# Editing an antibody Fv against plasmid stabilization protein

The target was a plasmid stabilization protein from Pseudomonadota: MRLVQWSNDALDDLEKQIVHIAMDNATAARQVAKRIRETGDALKEFATGRPGRVSGTYEKSVNRLPYIIVYALNDGDTVLTILRVVHTARNWPEDDWPER

The starting Fv, numbered sequentially along each chain, was: VH: QVQLVQSGAEVKKPGSSVKVSCKASGGTSSTLLISWVRQAPGQGLEWMGWIFISYGRTNYAQKFQGRVIITADESSNTAYMELNSLKSEDTAVYYCAKLYLDYKGFLKDDATALLDIWGQGTMVTVSS VL: DIVLTQTPLSLPVSLGDQASISCRSSQSLVESDGYTFLHWYLQKPGQSPKLLIYKVSNRASGVPDRFSGSGSGTDFTLKISRVEAEDLGVYFCSQISNNLSTTFGAGTKLELK

This is the structural model for those sequences.
């Protein structure tokens, strides 16, 4: 098993998504936050993401939600760092991708 | 450590408008949601609406729809509440209060939504 | 629309008494994910309201343990085990809805006999 940690950028992404949803539906915001955190935390056991668009990163889709978790692994795969939480309905311009 | 400081007391004539300000200072939150609540003399608390300062999005209590306008200036972290067509019944202390949303402790299902920080209140008196 | 009904509206006490204040909601306050955003505030004379109890039973920071909240669904209670002079004022129950609007009870004035 590996340690999963959330970067400040990923936590900020999550907060912005949650606030945006909560303006219309606070219950939905809580459910989305739970699903994203569960998807990220599950990577501790199985890092099932695909190779990301930026070399050295991986992407994991949040099942049935329009979100992708972007993460990286340290040497030896003992620490997984969640770098970003990205909404899939946005265009994904290359300059918005996390860097290594 | 957020603090909310409101503009001073106002005396208004019936039929006029009032605009009360609420400046937020301190704290590190990138999101700020301000609710407006009023209290007539000797009466209870009455919610009027909220604004997300960063987005300018609002939600108004139905009683005030069409008479209240809530706005914000993000650069100064200031919310404004304007109440139009004033009547003597609008004589009250007007409070701003910060809506606290906390989803960060989500692993323990510890979500919270509540009004945690209140401004000092602004007395608005409507009299002939 | 949710209505919060507080009883009593006035509660005369002696210092050291136990006090109990009721808040009844016109409909269940349990959200679909199990949360209940029912809160209690104290407003002392000439002051803004201050949070006492959040989410039914959790004391806010700095609130003495003589304050306790309980209840579920539609019926909620605030208790003060031993009233002190600093506890006098008006108590409001409050709820936050799914669109983040707020409802308040009419208030209960805790005052000396």
């Amino acid at each position: 098993m590996r340690l999963v940690q959330w970067s400040n950028d990923a936590l900020d992404d999550l907060e912005k998504q949650i606030v945006h949803i909560a303006m219309d539906n606070a219950t939905a915001a809580r459910q989305v936050a739970k699903r994203i955190r569960e998807t990220g935390d599950a990577l501790k056991e199985f890092a099932t993401g695909r190779p990301g668009r930026v070399s050295g990163t991986y992407e994991k889709s949040v099942n049935r939600l329009p979100y992708i978790i972007v993460y990286a692994l340290n040497d030896g795969d003992t620490v997984l760092t969640i770098l970003r939480v990205v909404h899939t309905a946005r265009n994904w311009p290359e300059d918005d991708w996390p860097e290594r | 450590q957020v603090q909310l400081v409101q503009s001073g007391a106002e005396v208004k004539k019936p039929g006029s408008s009032v605009k009360v300000s609420c400046k937020a200072s301190g704290g590190t939150s990138s999101t700020l949601l301000i609710s407006w609540v009023r209290q007539a003399p000797g009466q209870g608390l009455e919610w009027m609406g909220w604004i997300f300062i960063s987005y300018g999005r609002t939600n108004y209590a139905q009683k005030f729809q069409g008479r209240v306008i809530i706005t914000a200036d993000e650069s100064s972290n200031t919310a404004y509440m304007e109440l139009n067509s004033l009547k003597s019944e609008d004589t009250a202390v007007y409070y701003c209060a910060k809506l606290y949303l906390d989803y960060k402790g989500f692993l323990k299902d510890d979500a919270t939504a509540l009004l945690d920080i209140w401004g000092q209140g602004t007395m608005v008196t409507v009299s002939s | 629309d949710i209505v919060l009904t507080q009883t009593p509206l006035s509660l005369p006490v002696s210092l050291g008494d136990q006090a109990s204040i009721s808040c009844r909601s016109s409909q269940s306050l349990v959200e679909s994910d199990g949360y209940t955003f029912l809160h209690w505030y104290l407003q002392k004379p000439g002051q803004s309201p201050k949070l006492l109890i959040y989410k039914v039973s959790n004391r806010a920071s700095g609130v003495p343990d003589r304050f306790s909240g309980s209840g579920s669904g539609t019926d909620f209670t605030l208790k003060i085990s031993r009233v002190e002079a600093e506890d006098l004022g008006v108590y409001f129950c409050s709820q936050i809805s799914n669109n983040l609007s707020t409802t308040f009870g009419a208030g209960t004035k805790l005052e000396l006999k």

All structures here are computed models of the complex, and all binding outcomes are predictions drawn from them, not measurements.

## Light CDR3 and the start of a target helix

The first variant combined heavy Ala111Asp with light Asn98Tyr. The alanine lay against target Arg30, while the asparagine hydrogen-bonded to target Asn25, Ala26 and Thr27, where a loop enters a helix. The pair probably made a far worse binder. The model could not place it reliably, so I could only infer that a bulky ring was a poor substitute for a small amide that both donates and accepts hydrogen bonds.

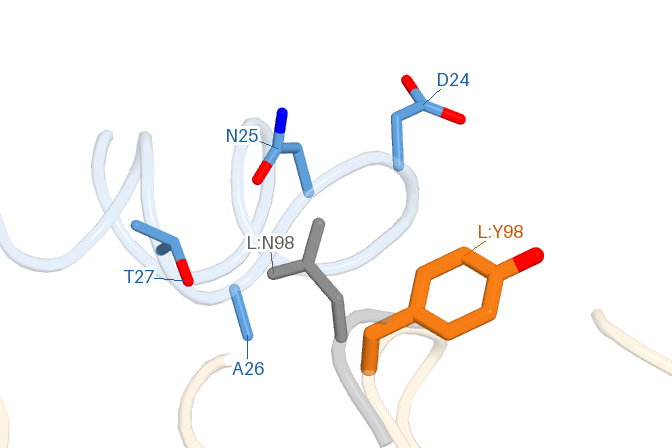
Light Asn98Tyr is shown with the old side chain in gray, the new one in orange, and target Asp24, Asn25, Ala26 and Thr27 in blue. Here and below, any dashes link polar atoms that lie close in one sampled model; the text goes by what most predictions agree on, which may be fewer bonds.

Heavy Ala111Tyr and light Asn98Val changed the same contacts with target Arg30 and the helix start. This complex was predicted to hold together far less tightly than the starting one, and its geometry was uncertain. Valine is compact but has no polar side-chain atoms, which suggested that size was not everything at light 98, although the tyrosine could also have crowded Arg30.

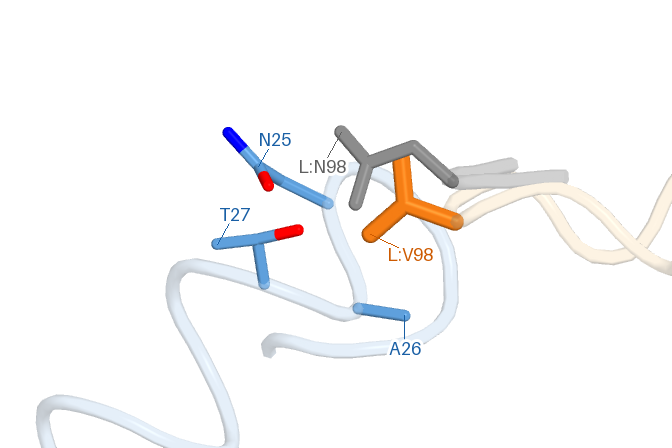
Light Asn98Val is laid onto the earlier design's pose beside target Asn25, Ala26 and Thr27.

## The loops surrounding heavy CDR3

Heavy Tyr55Leu came with heavy Arg57His. The tyrosine grazed target Lys16 and Met23, and the arginine rested on Met23 while forming a salt bridge with target Asp24. For this variant, binding probably deteriorated. No dependable pose emerged, but a shorter, mostly neutral histidine would be unlikely to keep that bridge.

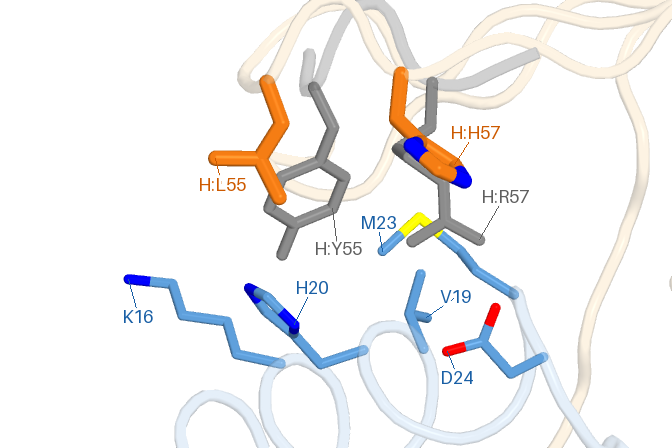
Heavy Arg57His and Tyr55Leu are shown with target Lys16, Val19, His20, Met23 and Asp24.

Next came heavy Ser30Thr, heavy Thr31Val and light Tyr35Arg. Ser30 brushed target Asp12, Thr31 hydrogen-bonded to target Glu15 and touched Val19, and Tyr35 leaned on target Arg30. The variant behaved as a severely compromised binder in the prediction, with no trustworthy placement. Valine lacks threonine's hydroxyl, and the new arginine would put a positive charge beside Arg30; either could have hurt.

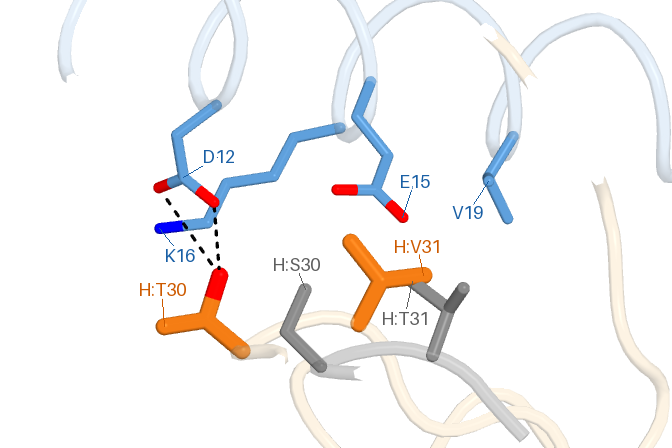
Heavy Thr31Val and Ser30Thr appear with target Asp12, Glu15, Lys16 and Val19.

Heavy Tyr55Phe was then tried with light Ser32His and Asp33Glu. Tyr55 sat at the fringe, as did Ser32 near target Thr27 and Gln31, whereas Asp33 formed a salt bridge with target Arg30. These edits likely disfavored complex formation strongly. There were no reliable contacts to explain why. Glutamate keeps the charge, so its extra reach or the larger neighboring histidine may have mattered.

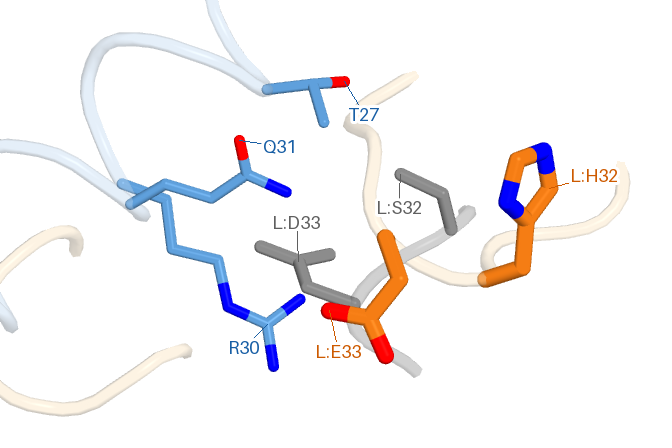
Light Asp33Glu and Ser32His appear with target Thr27, Arg30 and Gln31.

Heavy Tyr55Trp, light Tyr35Phe and light Asn98Phe altered, respectively, the fringe near target Lys16, a contact with target Arg30 and the hydrogen bonds at the helix start. The result was probably a much poorer binder. Its orientation was unresolved, but I again suspected the missing amide.

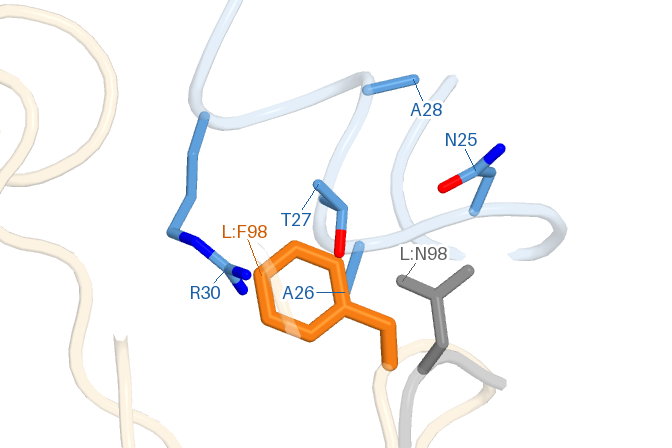
Light Asn98Phe is laid onto the earlier design's pose near target Asn25 through Ala28 and Arg30.

Light Asn98Arg and Leu100Val replaced that asparagine and a leucine resting on target Ala22. The complex was expected to be far weaker than that of the starting design, still the best design so far, and could not be modelled with confidence. Arginine offers hydrogen-bond donors, so polarity alone seemed insufficient, though shortening the leucine could have contributed.

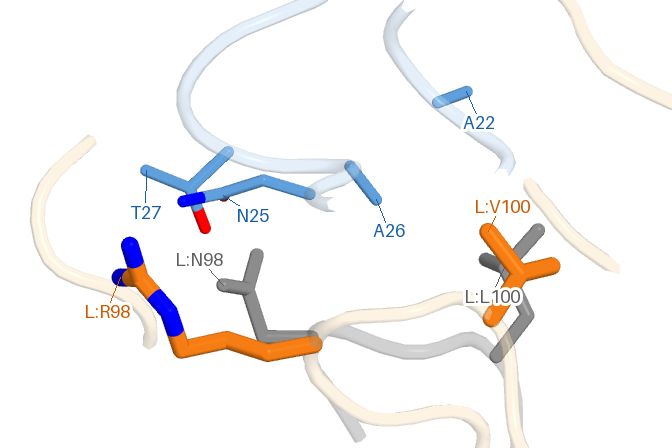
Light Asn98Arg and Leu100Val are shown with target Ala22, Asn25, Ala26 and Thr27.

## The tip of heavy CDR3 and the flanking contacts

Heavy Phe106Glu, Leu107Asn and Leu114Val came together. Phe106 lay against target Ala33 and Arg37, Leu107 skimmed Arg37, and Leu114 had no lasting contact. For this variant, binding probably persisted about unchanged, and it was not carried forward. None of the new residues engaged the target steadily, but heavy Tyr55 now met target His20 and heavy Lys104 met target Leu14, perhaps offsetting the lost ring.

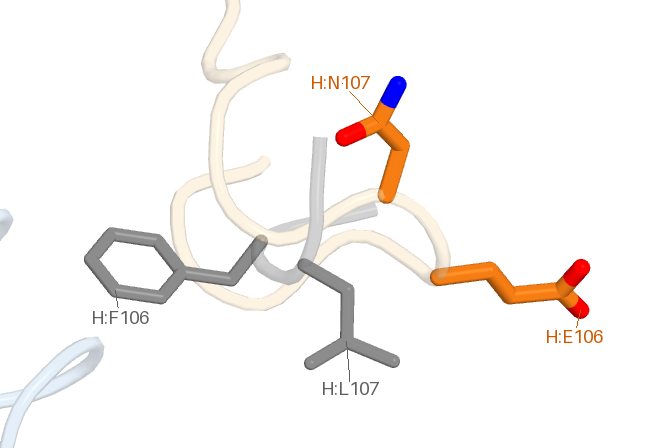
Heavy Phe106Glu and Leu107Asn are shown with the old binder laid onto the new pose and no target residue near enough to draw.

Heavy Lys104Phe was paired with light Glu31Phe. The lysine had only glancing contact with target Glu15 and Arg37, while the glutamate hydrogen-bonded to target Thr27. The variant behaved as an improved binder in the prediction and became the best design so far. Heavy Phe104 settled against target Leu14 and Ala33, light Phe31 merely brushed target Thr27 and Arg30, and heavy Tyr55 gained contact with target His20. Covering nonpolar target surface with Phe104 was a plausible reason, but neither edit was tested alone.

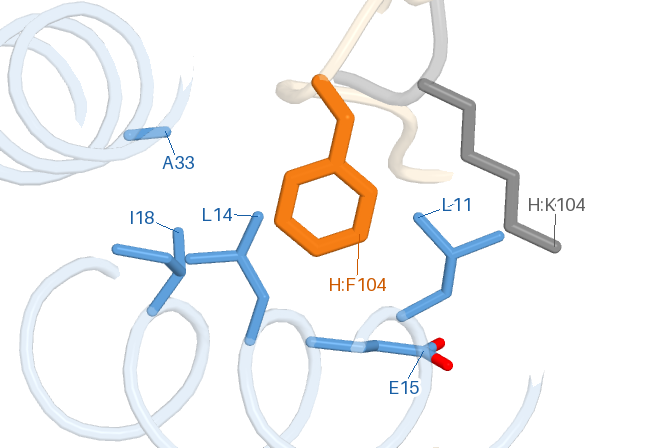
Heavy Lys104Phe is shown with target Leu11, Leu14, Glu15, Ile18 and Ala33.

On that new background came heavy Tyr55Trp, heavy Phe104Asn and light Asp33Gln. They replaced the ring on target His20, the ring on target Leu14 and Ala33, and the charge partner of target Arg30. Together they likely disfavored complex formation by a wide margin. The pose shifted: Trp55 spread over target Lys16, Gln17 and His20, Asn104 scarcely reached target Arg37, and Gln33 touched Arg30 without a salt bridge. Heavy Tyr103 also lost target Ala29 and Arg30. Added heavy CDR2 contacts apparently could not repay these losses.

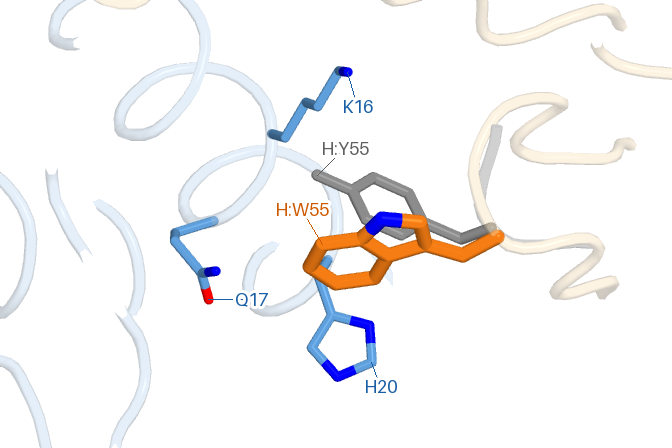
Heavy Tyr55Trp is shown by target Lys16, Gln17 and His20, with the old binder laid onto the new pose.

Heavy Arg57Gly and Asp109Thr replaced the arginine spanning target Met23 and Asp24 and an aspartate lightly touching target Lys34 and Arg37. This was probably a worse binder. Gly57 hardly reached Met23, Thr109 made no stable contact, and the backbone of heavy Phe106 lost a hydrogen bond to Arg37. As with the earlier histidine, losing the Asp24 salt bridge seemed a likely cost.

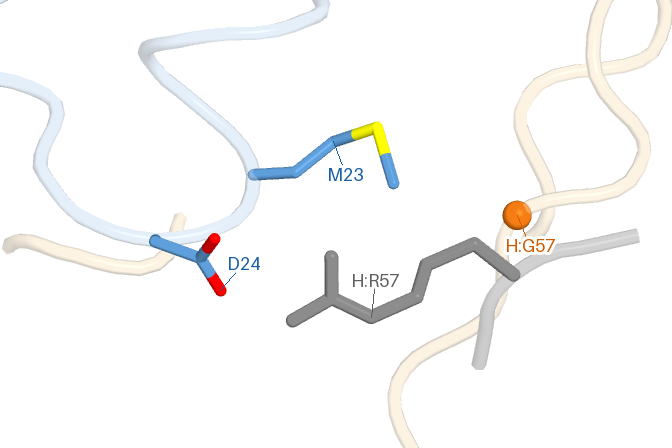
Heavy Arg57Gly appears with target Met23 and Asp24.

Heavy Ser29Gly accompanied light Phe31Trp and Asn98Arg. Ser29 grazed target Glu15, Phe31 grazed target Thr27 and Arg30, and Asn98 still held the helix start. The complex was predicted to bind far less tightly than the best design so far. No reliable pose was found, as with every earlier variant lacking light Asn98, which strengthened my suspicion that it helped orient the Fv.

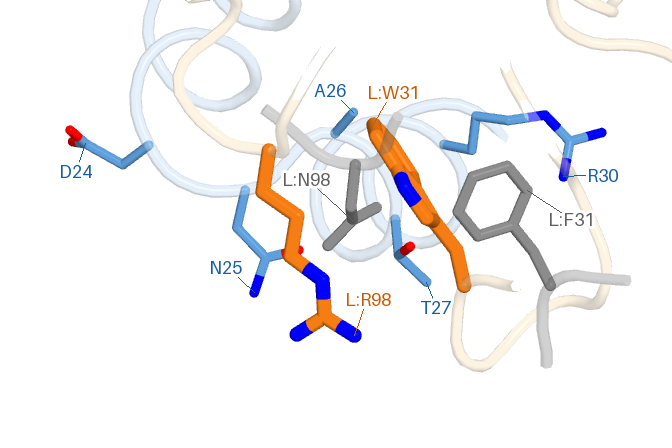
Light Asn98Arg and Phe31Trp appear with target Asp24 through Thr27 and Arg30.

Heavy Tyr103Leu and Phe104Ser were combined with the reversion light Phe31Glu. Tyr103 nestled among target Ile18, Ala26, Ala29 and Arg30, hydrogen-bonding to the last; Phe104 covered target Leu14 and Ala33; Phe31 was peripheral. Binding probably deteriorated for this variant. Leu103 kept only Ile18 and Ser104 had no steady partner, although Glu31 regained its hydrogen bond to target Thr27. The two heavy-chain rings seemed worth more than that bond.

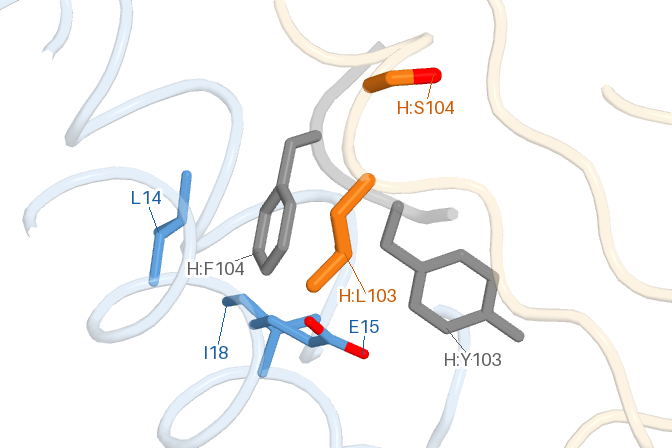
Heavy Tyr103Leu and Phe104Ser are shown by target Leu14, Glu15 and Ile18, with the old binder laid onto the new pose.

## Around target Met23 and Arg30

Heavy Trp50Leu was tried with light Asn99Thr and Ser101Arg. Trp50 pressed on target Met23, Asn99 skimmed target Ala22 through Asp24, and Ser101 had no steady contact. The edits likely favored complex formation, and this became the best design so far. Leu50 only grazed Met23, Thr99 rested against Asp24, and Arg101 found no lasting partner. Meanwhile heavy Phe52 gained target Lys16 and His20, and heavy Tyr55 gained Lys16. Heavy CDR2 may have seated better along the helix, though no single edit could be credited.

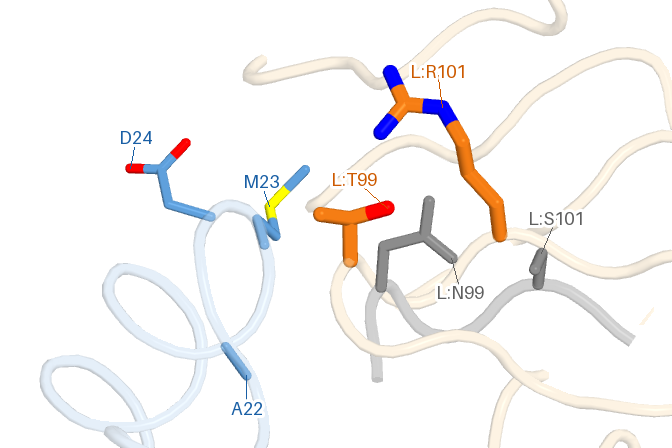
Light Asn99Thr and Ser101Arg are shown with target Ala22, Met23 and Asp24.

From there, heavy Leu50Trp restored the tryptophan beside target Met23, while heavy Phe52Ser removed a ring lying across target Lys16, Val19, His20 and Met23. In the prediction, the variant behaved about like the best design so far, and it was not kept. Trp50 again pressed on Met23, Ser52 scarcely touched it, and heavy Thr31 picked up Lys16 and Val19. One aromatic may have compensated for the other.

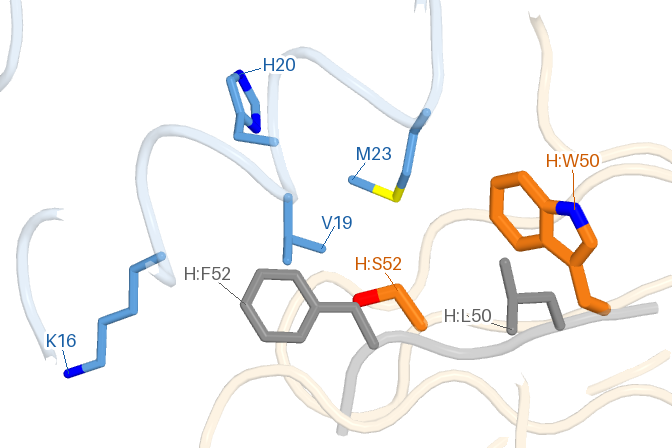
Heavy Phe52Ser and Leu50Trp appear with target Lys16, Val19, His20 and Met23.

Heavy Gly56Gln and Asp102Asn changed residues with no consistent target contact. This was probably a neutral change, and it was not adopted. Neither new side chain engaged the target, and heavy Phe52 lost target His20 at little apparent cost.

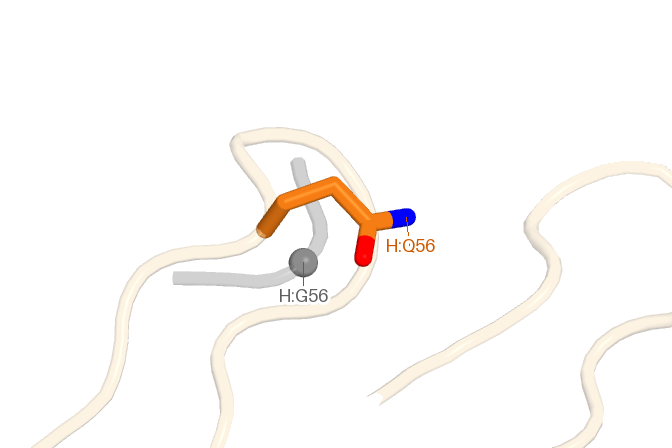
Heavy Gly56Gln is shown with no target residue close enough to draw.

Heavy Arg57Tyr and Tyr103Phe came with light Phe37Gly. Arg57 by now hydrogen-bonded to target His20 besides engaging Met23 and Asp24, Tyr103 lay among target Ile18, Ala22, Ala26, Ala29 and Arg30, and Phe37 flanked Arg30. The complex was predicted to be much less tight than the best design so far. Phe103 retained most of its packing, but Tyr57 only leaned on His20, which heavy Tyr55 no longer did, and Gly37 left Arg30. The lost salt bridge and missing light-chain ring looked likelier causes than the hydroxyl at heavy 103.

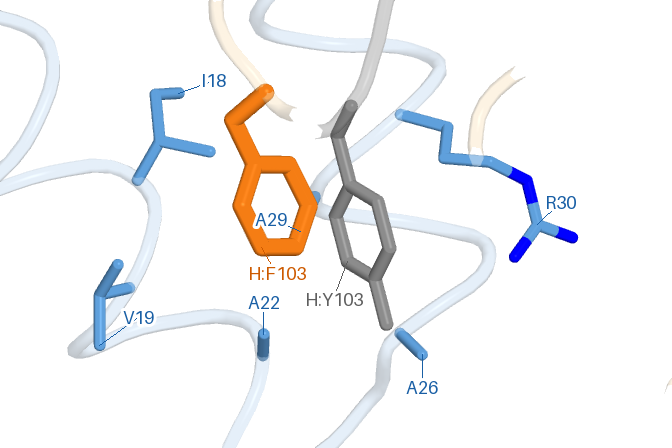
Heavy Tyr103Phe is shown with target Ile18, Val19, Ala22, Ala26, Ala29 and Arg30.

## The interface as a whole

The overall best design carried heavy Trp50Leu and Lys104Phe with light Glu31Phe, Asn99Thr and Ser101Arg. It was predicted to bind far better than the start, with moderate confidence in its modelled interface.

Its sequence was: VH: QVQLVQSGAEVKKPGSSVKVSCKASGGTSSTLLISWVRQAPGQGLEWMGLIFISYGRTNYAQKFQGRVIITADESSNTAYMELNSLKSEDTAVYYCAKLYLDYFGFLKDDATALLDIWGQGTMVTVSS VL: DIVLTQTPLSLPVSLGDQASISCRSSQSLVFSDGYTFLHWYLQKPGQSPKLLIYKVSNRASGVPDRFSGSGSGTDFTLKISRVEAEDLGVYFCSQISNTLRTTFGAGTKLELK

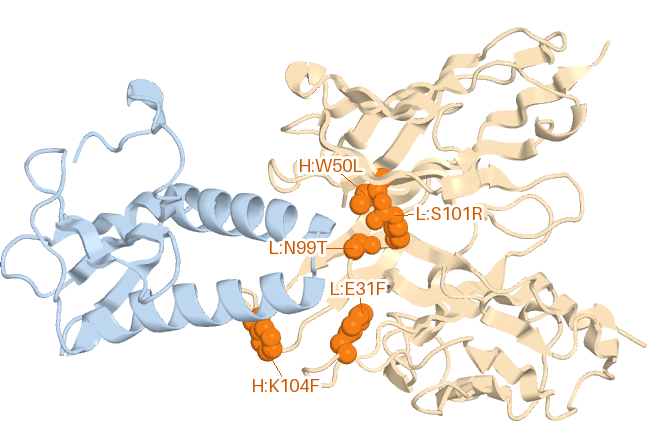
The whole final complex is shown with the target in pale blue, the binder in pale orange and the side chains differing from the start as orange spheres.

Because edits always came in groups, the preferences at single positions remained inferences. The predictions favored a small amide at light 98 for target Asn25 through Thr27, and a long, positive arginine at heavy 57 for target Asp24. Around target Arg30 they favored a short acid at light 33, flanked by aromatics at light 35 and 37. More tentatively, they favored a hydroxyl at heavy 31 for target Glu15.

For the target's nonpolar surface, they favored aromatics at heavy 103 and 104. The role of Phe104 was less certain, since the final model showed no steady contact for it and instead placed heavy Phe106, earlier replaceable, against target Trp6, Leu11, Leu14 and Arg37. Near target Met23, a ring at either heavy 50 or 52 seemed sufficient. The changes to avoid, on these predictions, were bulky or nonpolar replacements for light Asn98, disturbing either salt bridge, and stripping the rings from heavy 103 and 104 or from around target Arg30.